# Fitting an antibody Fv to a helical patch on a HIRAN domain

The surface this Fv covers is a short helical stretch and its neighboring loops, where acidic side chains and lysines sit beside a small patch of histidine, leucine and tyrosine. It belongs to a HIRAN domain-containing protein from a marine sediment metagenome.

Target: MSAIESAIVGIKFHPGSHDKLLETKDGEPVALVRQPDNKYDPNAVACEIDGQMCGFVPADQAKTLAPDIDAGRRVTATLHGYNKLTIEVKDEPDRAAAE

Starting Fv: VH: QVQLVQSGAEVKKPGSSVKVSCKASGGTFSNSPVSWVRQAPGQGLEWMGWIRPSSGRTNYAQKFQGRVIITADESSNTAYMELNSLKSEDTAVYYCAKAVKEKDSGGGEESYIDIAIWGQGTMVTVSS VL: DIVLTQTPLSLPVSLGDQASISCRSSQSDPDEYLNKFFHWYLQKPGQSPKLLIYKVSNRASGVPDRFSGSGSGTDFTLKISRVEAEDLGVYFCSQLGLRRRTTFGAGTKLELK

Here is the predicted structure of the unmutated complex.
Amino acid sequence: MSAIESAIVGIKFHPGSHDKLLETKDGEPVALVRQPDNKYDPNAVACEIDGQMCGFVPADQAKTLAPDIDAGRRVTATLHGYNKLTIEVKDEPDRAAAE
Amino acid sequence: QVQLVQSGAEVKKPGSSVKVSCKASGGTFSNSPVSWVRQAPGQGLEWMGWIRPSSGRTNYAQKFQGRVIITADESSNTAYMELNSLKSEDTAVYYCAKAVKEKDSGGGEESYIDIAIWGQGTMVTVSS
Amino acid sequence: DIVLTQTPLSLPVSLGDQASISCRSSQSDPDEYLNKFFHWYLQKPGQSPKLLIYKVSNRASGVPDRFSGSGSGTDFTLKISRVEAEDLGVYFCSQLGLRRRTTFGAGTKLELK
């Protein structure tokens, strides 16, 4: 299990995002949603809170995270402060148990 | 044009409770934060807390935590503020306020102005 | 929580004067998100407060153009180019912080000399 300190960026481009982030408490879950068809970045990882689009994981960290998510690894995120993320990446499932 | 109409003035004894109502007319505030702000005689504005009526979410100023209860009834378009264990220093005018959404400077996204439309105020006097 | 420091607390003027009121925020705003939540209110004697300037520099409906707001980061200013009698009262700044917690400045009383 590894943890990555990250942030939500691009907040100003999404309606209601500032209001949502100001209202959200520390430790609340942030859904990391892959956008492999994103025209600007095929590694894009969107951040949603209660189903509301709030921005993206920074591109340099998304480059590392997108392959992990696409490979089916369990990746979770929680919010702290205004826009800070703690992202946890779990180990891959045990293949011997799948047999 | 939304107006906020608050309940009438109240005189209370120390140790009792007060519940002030705030009704929106000409509109609704079910999706907008509703805030409560008080002002003691000759003093500044003191934020007490907010409620989002659609979810019932609240947040209270630390000073009032444990004494204030803010609620809302979407069906009657009314918000309430209850303050318990009243003391003489709670003598104040109590205001409700409704948020509005406006575009940011320079255009672009909308965001709330939390305290935009004010009620007329409710005087609560606490005296023995 | 954010602390807003207003100066001056009392501002004696003559009608026709320029007036300037400062509000300093304890919270830095490197991502410029707090500007969206910084506002000015005017409370005339015997009245409820009213929104005057929203989001730093936008005049609320019916507010004359002699009122202007400016600022960024931690420092915000309200200016009145020529004070009229209807402008007398107490001015409050406000800013919304985390968890939508509002802070008000202590107020500036604009009054005749």
């Amino acid at each position: 299990m590894s943890a990555i300190e990250s942030a939500i960026v691009g907040i100003k481009f999404h309606p209601g995002s500032h209001d949502k982030l100001l209202e959200t408490k520390d430790g609340e879950p942030v859904a990391l949603v892959r956008q492999p068809d994103n025209k600007y970045d095929p590694n894009a990882v969107a951040c949603e809170i209660d189903g509301q689009m709030c921005g993206f994981v920074p591109a340099d960290q998304a480059k590392t995270l997108a392959p992990d998510i696409d490979a089916g690894r369990r990746v979770t995120a929680t919010l702290h402060g205004y826009n800070k993320l703690t992202i946890e990446v779990k180990d891959e499932p045990d293949r011997a148990a799948a047999e | 044009q939304v107006q906020l109409v608050q309940s009438g003035a109240e005189v209370k004894k120390p140790g009792s409770s007060v519940k002030v109502s705030c009704k929106a007319s000409g509109g609704t505030f079910s999706n907008s934060p509703v805030s409560w702000v008080r002002q003691a005689p000759g003093q500044g504005l003191e934020w007490m807390g907010w409620i989002r009526p659609s979810s019932g979410r609240t947040n209270y100023a630390q000073k009032f935590q444990g004494r204030v209860i803010i609620t809302a009834d979407e069906s009657s378009n009314t918000a309430y503020m209850e303050l318990n264990s009243l003391k003489s220093e709670d003598t104040a005018v109590y205001y409700c306020a409704k948020a509005v959404k406006e575009k940011d400077s320079g255009g672009g996204e909308e965001s709330y102005i939390d305290i935009a439309i004010w009620g007329q105020g409710t005087m609560v006097t606490v005296s023995s | 929580d954010i602390v807003l420091t207003q100066t001056p607390l009392s501002l004696p003027v003559s009608l026709g004067d320029q007036a300037s009121i400062s509000c300093r925020s304890s919270q830095s705003d490197p991502d410029e998100y707090l500007n969206k939540f910084f506002h000015w209110y005017l409370q005339k004697p015997g009245q409820s407060p009213k929104l005057l300037i929203y989001k730093v520099s936008n005049r609320a409906s019916g507010v004359p153009d002699r009122f202007s707001g400016s600022g960024s980061g931690t420092d915000f200013t309200l200016k009145i180019s020529r004070v009229e009698a209807e402008d007398l009262g107490v001015y409050f700044c406000s800013q919304l912080g985390l968890r939508r917690r509002t802070t008000f400045g202590a107020g500036t009383k604009l009054e005749l000399k």

Numbering runs sequentially along each chain, without an antibody scheme. Binder residues always carry VH or VL, and residues without a chain label are the target's. All structures here are computed, and every verdict on binding comes from a prediction about the interface, with nothing measured. Each round mutates the best design so far.

## CDR-L3 and its partners along the helix

Round 1 makes VL L96→D, VL G97→L and VL R99→Y, all in CDR-L3. The first two original residues only graze L22, while VL R99 shares a backbone hydrogen bond with L22 and rests against K25. The set is predicted to impair binding and is dropped. No reliable pose emerges, but a charge beside a leucine, or bulk in place of glycine, could unsettle the loop.

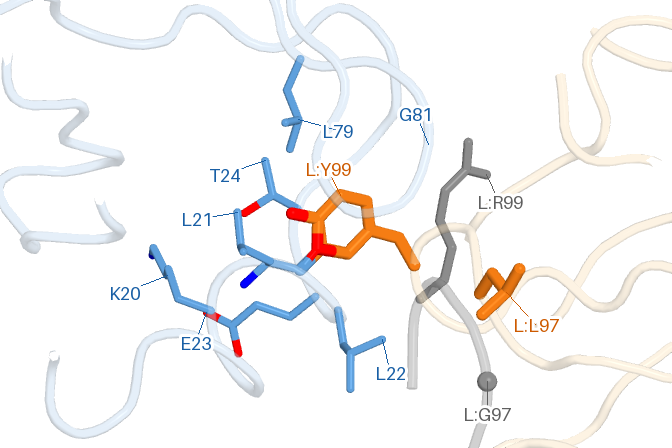
VL R99→Y and VL G97→L near L22 and E23, with old side chains in gray, new ones in orange and target residues in blue. The close-ups each come from a single predicted structure, whose polar contacts are dashed; the text counts only contacts that most of the models share.

Round 2 combines VH R52→Y in CDR-H2, VL Y33→I in CDR-L1 and VL R100→H in CDR-L3. VH R52 forms a salt bridge with E23, and VL Y33 leans on Y82. VL R100 pairs with D19, hydrogen-bonds to the backbones of D19 and L22, and lies against L22 and E23. By the model, this variant is far less likely to bind. Its placement is uncertain, though removing two arginines from an acidic helix is a plausible cause.

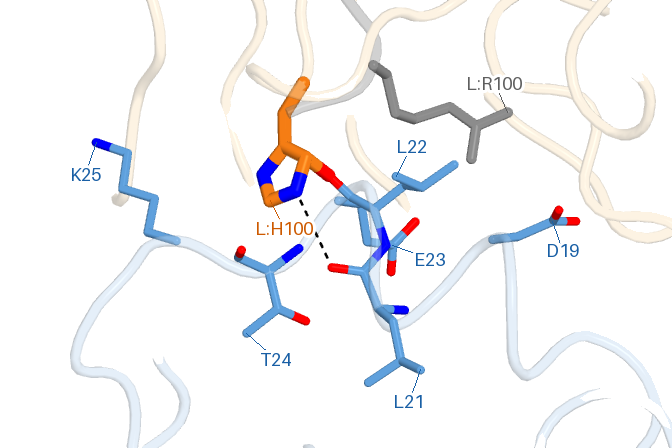
VL R100→H beside D19, L22 and E23.

Round 3 tries VH E109→R in CDR-H3 with VL L98→S and VL R100→N. VH E109 touches K12 and hydrogen-bonds to H18, VL L98 covers G81 and Y82, and VL R100 holds D19. A much weaker binder is expected, with no dependable geometry. Serine probably gives up nonpolar contact, and asparagine cannot replace a salt bridge.

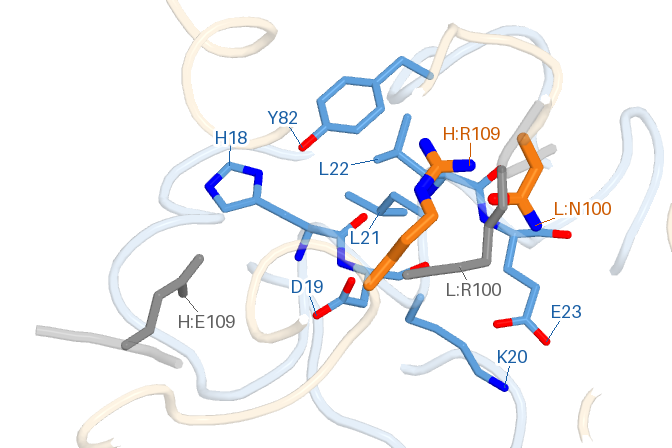
VL R100→N and VH E109→R, overlaid on the earlier pose near H18, D19 and E23.

In round 4 the mutations are VH S111→G, VL L98→E and VL R99→K. The CDR-H3 serine only brushes D19, the leucine meets G81 and Y82, and the arginine meets L22 and K25. Together they are predicted to impair binding severely. The new contacts cannot be read, but glutamate on a nonpolar contact is a reasonable suspect.

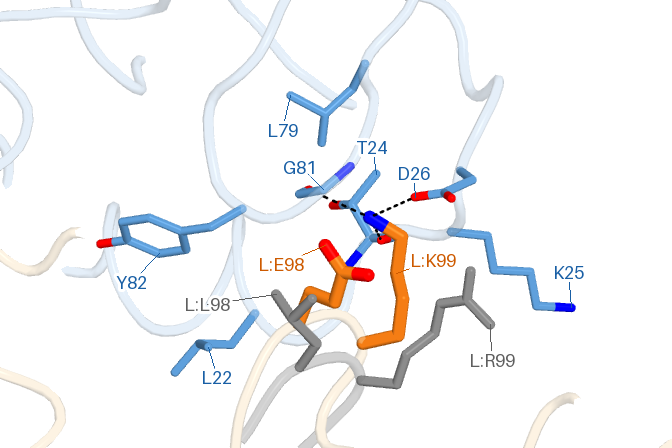
VL R99→K and VL L98→E with L22, K25, G81 and Y82.

## CDR-H2 and the acidic side of the helix

Round 5 brings VH R52→F, VL G97→P and VL R99→Y, replacing the partner of E23 and two residues next to L22. The model finds this Fv less likely to bind and gives it no settled position. Either the lost charge or proline's restriction of the backbone could contribute, as could the tyrosine.

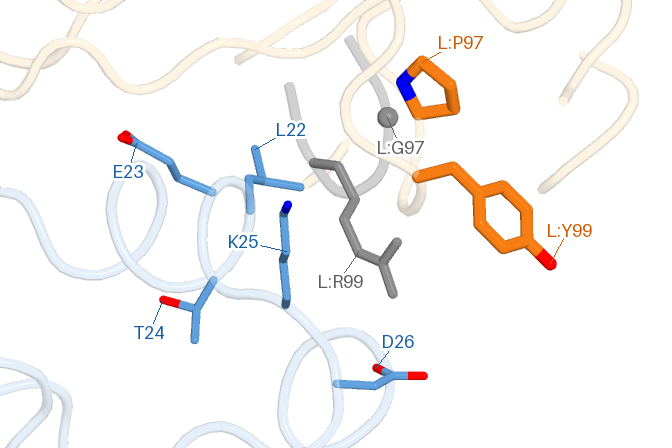
VL R99→Y and VL G97→P, overlaid on the earlier pose near L22 and K25.

Round 6 makes only VH R52→H, at the salt bridge to E23. The result is expected to be a weaker binder. There is no trustworthy pose, but histidine is shorter than arginine and mostly neutral, so it probably cannot sustain the pairing.

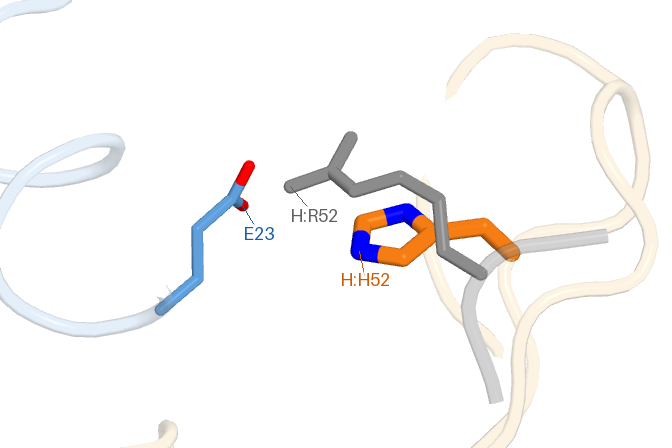
VH R52→H opposite E23.

Round 7 introduces VH W50→M, VL K36→N and VL R99→K. The original side chains lie against E23, H18 and K25, respectively. Binding becomes far less likely, by the model, and the complex is unresolved. Losing the broad tryptophan face in CDR-H2 may matter, although the lysine substitution, shared with round 4, cannot be cleared.

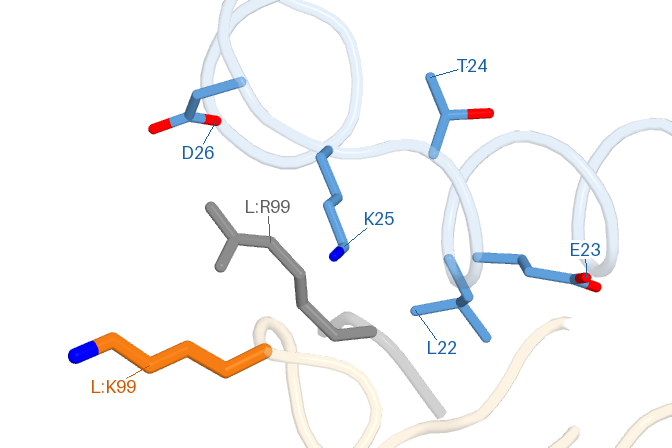
VL R99→K, overlaid on the earlier pose beside L22 and K25.

Round 8 tests VH R52→Q alone, again replacing the partner of E23. It is predicted to impair binding, and no firm pose is found. Glutamine can donate hydrogen bonds, so this and round 6 suggest that polarity is insufficient without arginine's charge or reach.

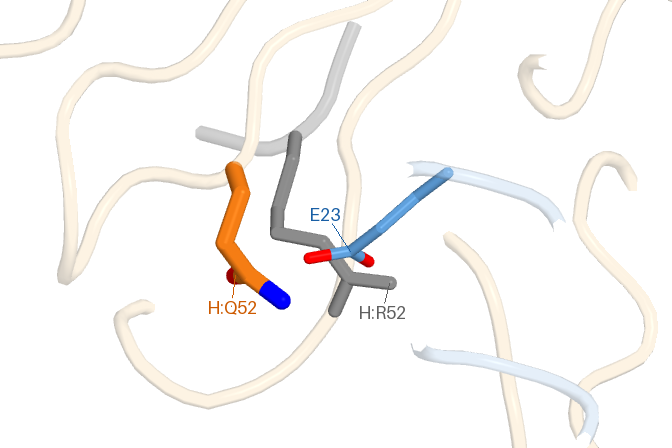
VH R52→Q opposite E23.

## The patch around H18 and Y82

Round 9 applies VH E109→L, VL L98→E and VL R100→Y. The old glutamate contacts K12 and H18, the leucine G81 and Y82, and the arginine D19, L22 and E23. This variant is expected to be a far weaker binder. It cannot be placed reliably, but as in round 3, disturbing both a nonpolar contact and the D19 salt bridge may be responsible.

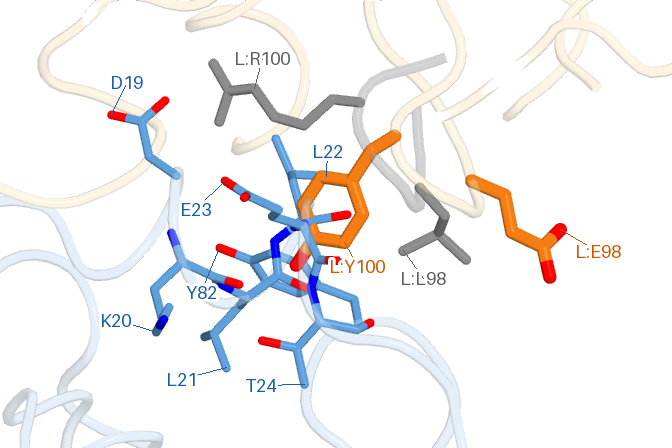
VL R100→Y and VL L98→E, overlaid on the earlier pose near D19, E23 and Y82.

Round 10 joins VH E109→K to VL D31→N and VL Y33→F. VH E109 meets K12 and H18, VL D31 has no lasting contact, and VL Y33 sits on Y82. Predicted binding is about unchanged, so the starting Fv remains the best design so far. The lysine still touches K12 but loses the H18 hydrogen bond, the asparagine grazes N83, and the phenylalanine reaches H18 and Y82. VL L96 also takes over contact with L22 from VL F37, so gains and losses may cancel.

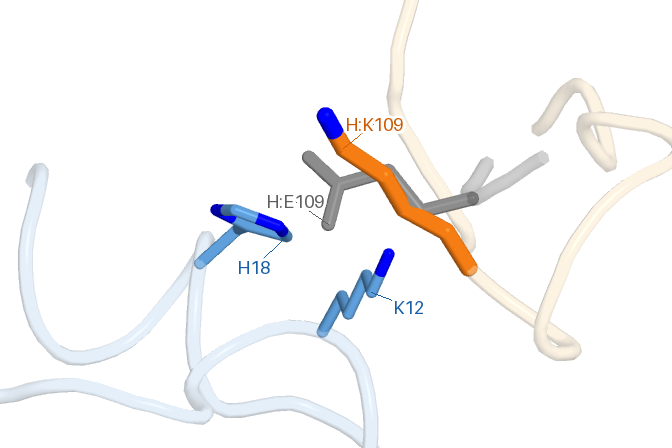
VH E109→K near K12 and H18, with the old binder overlaid on the new pose.

Round 11 isolates VL Y33→F, on the ring that meets Y82. By the model, it is about as likely to bind as before, and it is not kept. Phenylalanine makes the same contact, suggesting that the hydroxyl adds little.

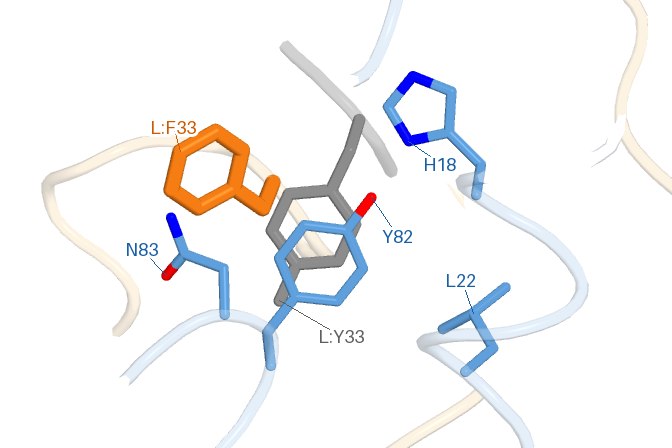
VL Y33→F among H18, L22, Y82 and N83.

Round 12 puts VL Y33→F together with VL F37→Y and VH V34→T. VL Y33 rests on Y82, its CDR-L1 neighbor VL F37 rests on H18 and L22, and VH V34 in CDR-H1 has no stable target contact. The combination is predicted to improve binding, and all three are carried forward. VL F33 now touches Y82 and N83, VL Y37 lies against H18 and hydrogen-bonds to it, and VH T34 stays off the target. A hydroxyl suits a histidine partner and is an appealing explanation, but no variant isolates it.

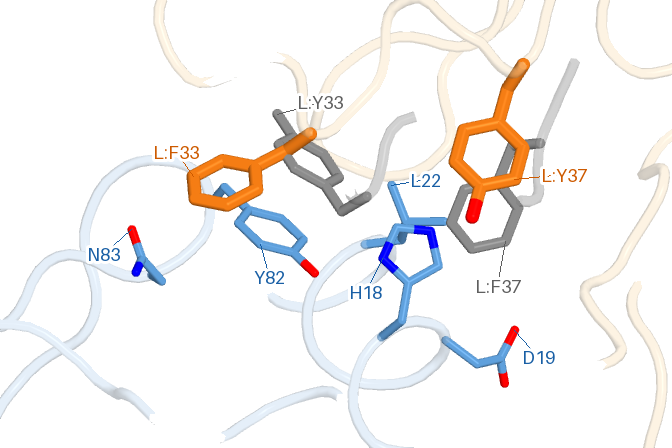
VL Y33→F and VL F37→Y with H18, L22, Y82 and N83.

## CDR-H3 and the surrounding loops

Round 13 makes VH R52→I, VH N59→S and VH Y112→E. By now VH R52 bridges both D19 and E23, VH N59 has no consistent contact, and VH Y112 lies on D19. The outcome is an expected weaker binder, which is set aside. Isoleucine scarcely reaches E23, and VL Y37 shifts its hydrogen bond from H18 to the D19 backbone. The glutamate makes a backbone hydrogen bond to D19 but brings a negative charge close to it. Poorer charge matching is the likely cost.

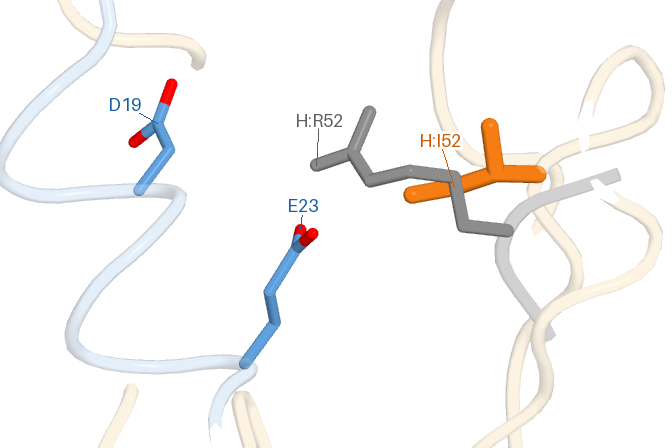
VH R52→I facing D19 and E23.

Round 14 changes one CDR-H3 residue, VH G106→Y, where the glycine makes no sustained contact. The model makes this Fv more likely to bind, and it becomes the best design so far. The tyrosine has no steady contact either, yet VH G107 gains a backbone hydrogen bond with G16, and VH T58 and VH N59 engage K25, while VL Y37 loses its packing against H18. The effect appears indirect, perhaps because replacing glycine narrows the shapes the loop can adopt.

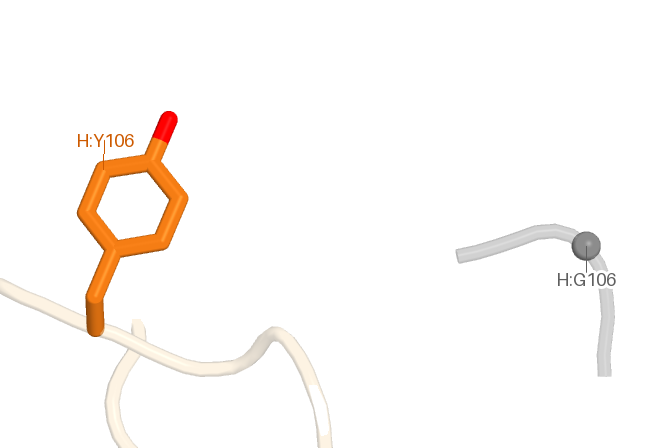
VH G106→Y, with the old binder overlaid on the new pose and no target residue near enough to draw.

Round 15 stays in that loop with VH E102→Y, VH D104→N and VH E109→Y. Of these, only VH E109 regularly touches the target, at K12. The trio is predicted to impair binding and is discarded. VH Y109 rests on H18 and hydrogen-bonds to it, but VH T58 and VH N59 let go of K25. A local gain may have cost contact elsewhere.

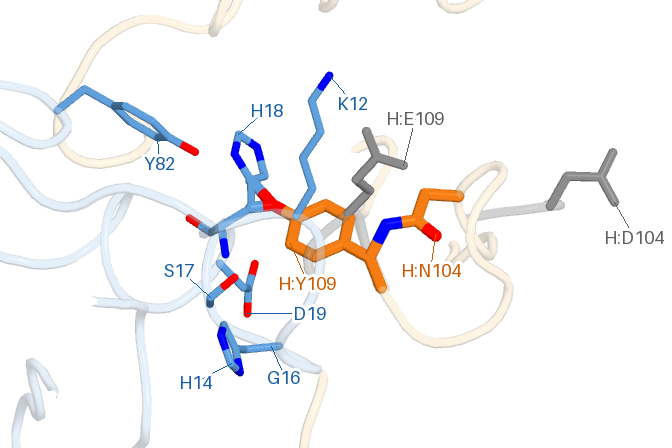
VH E109→Y and VH D104→N with K12, G16, H18 and D19.

Round 16 takes VH E109→Y with VL L34→A and VL R99→A. The glutamate touches K12, the CDR-L1 leucine skims L22, and the arginine contacts K25 and the L22 backbone. This design is expected to be a stronger binder, and all three mutations are kept. VH Y109 stays on K12, VL A34 makes no steady contact, and VL A99 preserves both of the arginine's interactions, while VH T58 loses its hydrogen bond to K25. These contacts do not explain the gain, though removing a positive charge beside K25 might help.

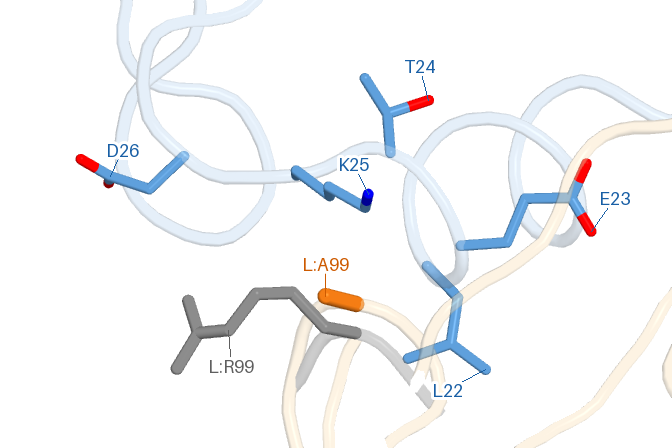
VL R99→A beside L22 and K25.

Round 17 combines VH R52→Q, VH Y112→R and VL F33→Y. The arginine bridges D19 and E23, the tyrosine covers D19, and the phenylalanine spans H18 and Y82. By the model, the variant is much less likely to bind, and it has no reliable pose. Losing the salt bridges fits round 8, but the other two mutations may add to the damage.

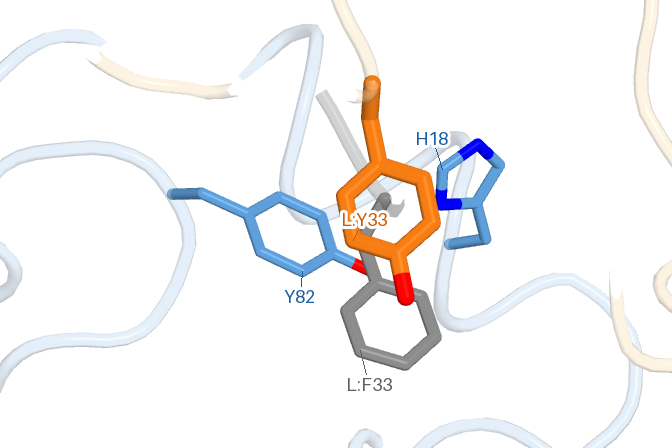
VL F33→Y next to H18 and Y82.

## The whole interface

The best design overall comes from round 16 and is expected to be a far stronger binder than the start, although its modelled interface is only moderately certain. It carries VH V34→T, VH G106→Y, VH E109→Y, VL Y33→F, VL L34→A, VL F37→Y and VL R99→A.

Final Fv: VH: QVQLVQSGAEVKKPGSSVKVSCKASGGTFSNSPTSWVRQAPGQGLEWMGWIRPSSGRTNYAQKFQGRVIITADESSNTAYMELNSLKSEDTAVYYCAKAVKEKDSYGGYESYIDIAIWGQGTMVTVSS VL: DIVLTQTPLSLPVSLGDQASISCRSSQSDPDEFANKYFHWYLQKPGQSPKLLIYKVSNRASGVPDRFSGSGSGTDFTLKISRVEAEDLGVYFCSQLGLARRTTFGAGTKLELK

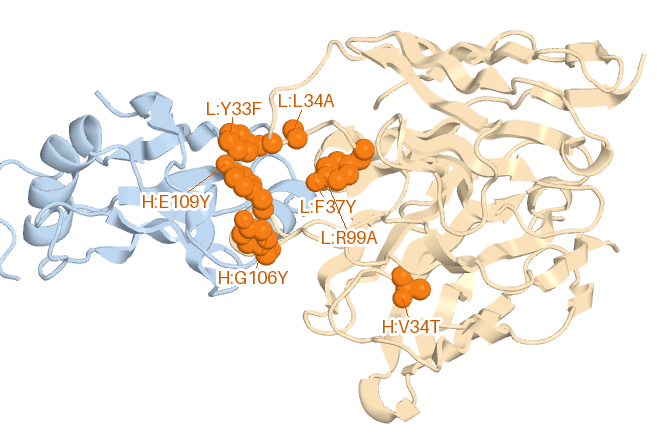
The final complex, with the target in pale blue, the binder in pale orange and side chains that differ from the start as orange spheres.

The predictions favor arginines at VH 52 and VL 100, both paired with D19 and E23. The evidence is cleanest for VH R52, since VL R100 is only ever replaced alongside other residues. VH W50 and VH Y112 lay aromatic rings against the same acids, and VH R57 pairs with E28 and D50.

On the H18, L22 and Y82 patch, the favored arrangement has an aromatic ring at VL 33, a hydrogen-bonding tyrosine at VL 37, and leucines at VL 96 and VL 98. VL 99 holds L22 through its backbone, and alanine suffices there in the final design. In CDR-H3, tyrosine is preferred to glycine at VH 106, while VH G107 and VH G108 bond to the target backbone at G16, K12 and H18.

The predictions argue against neutralizing either central arginine. More tentatively, because those mutations come in groups, they also disfavor acidic side chains beside D19 or against the nonpolar surface of L22, G81 and Y82.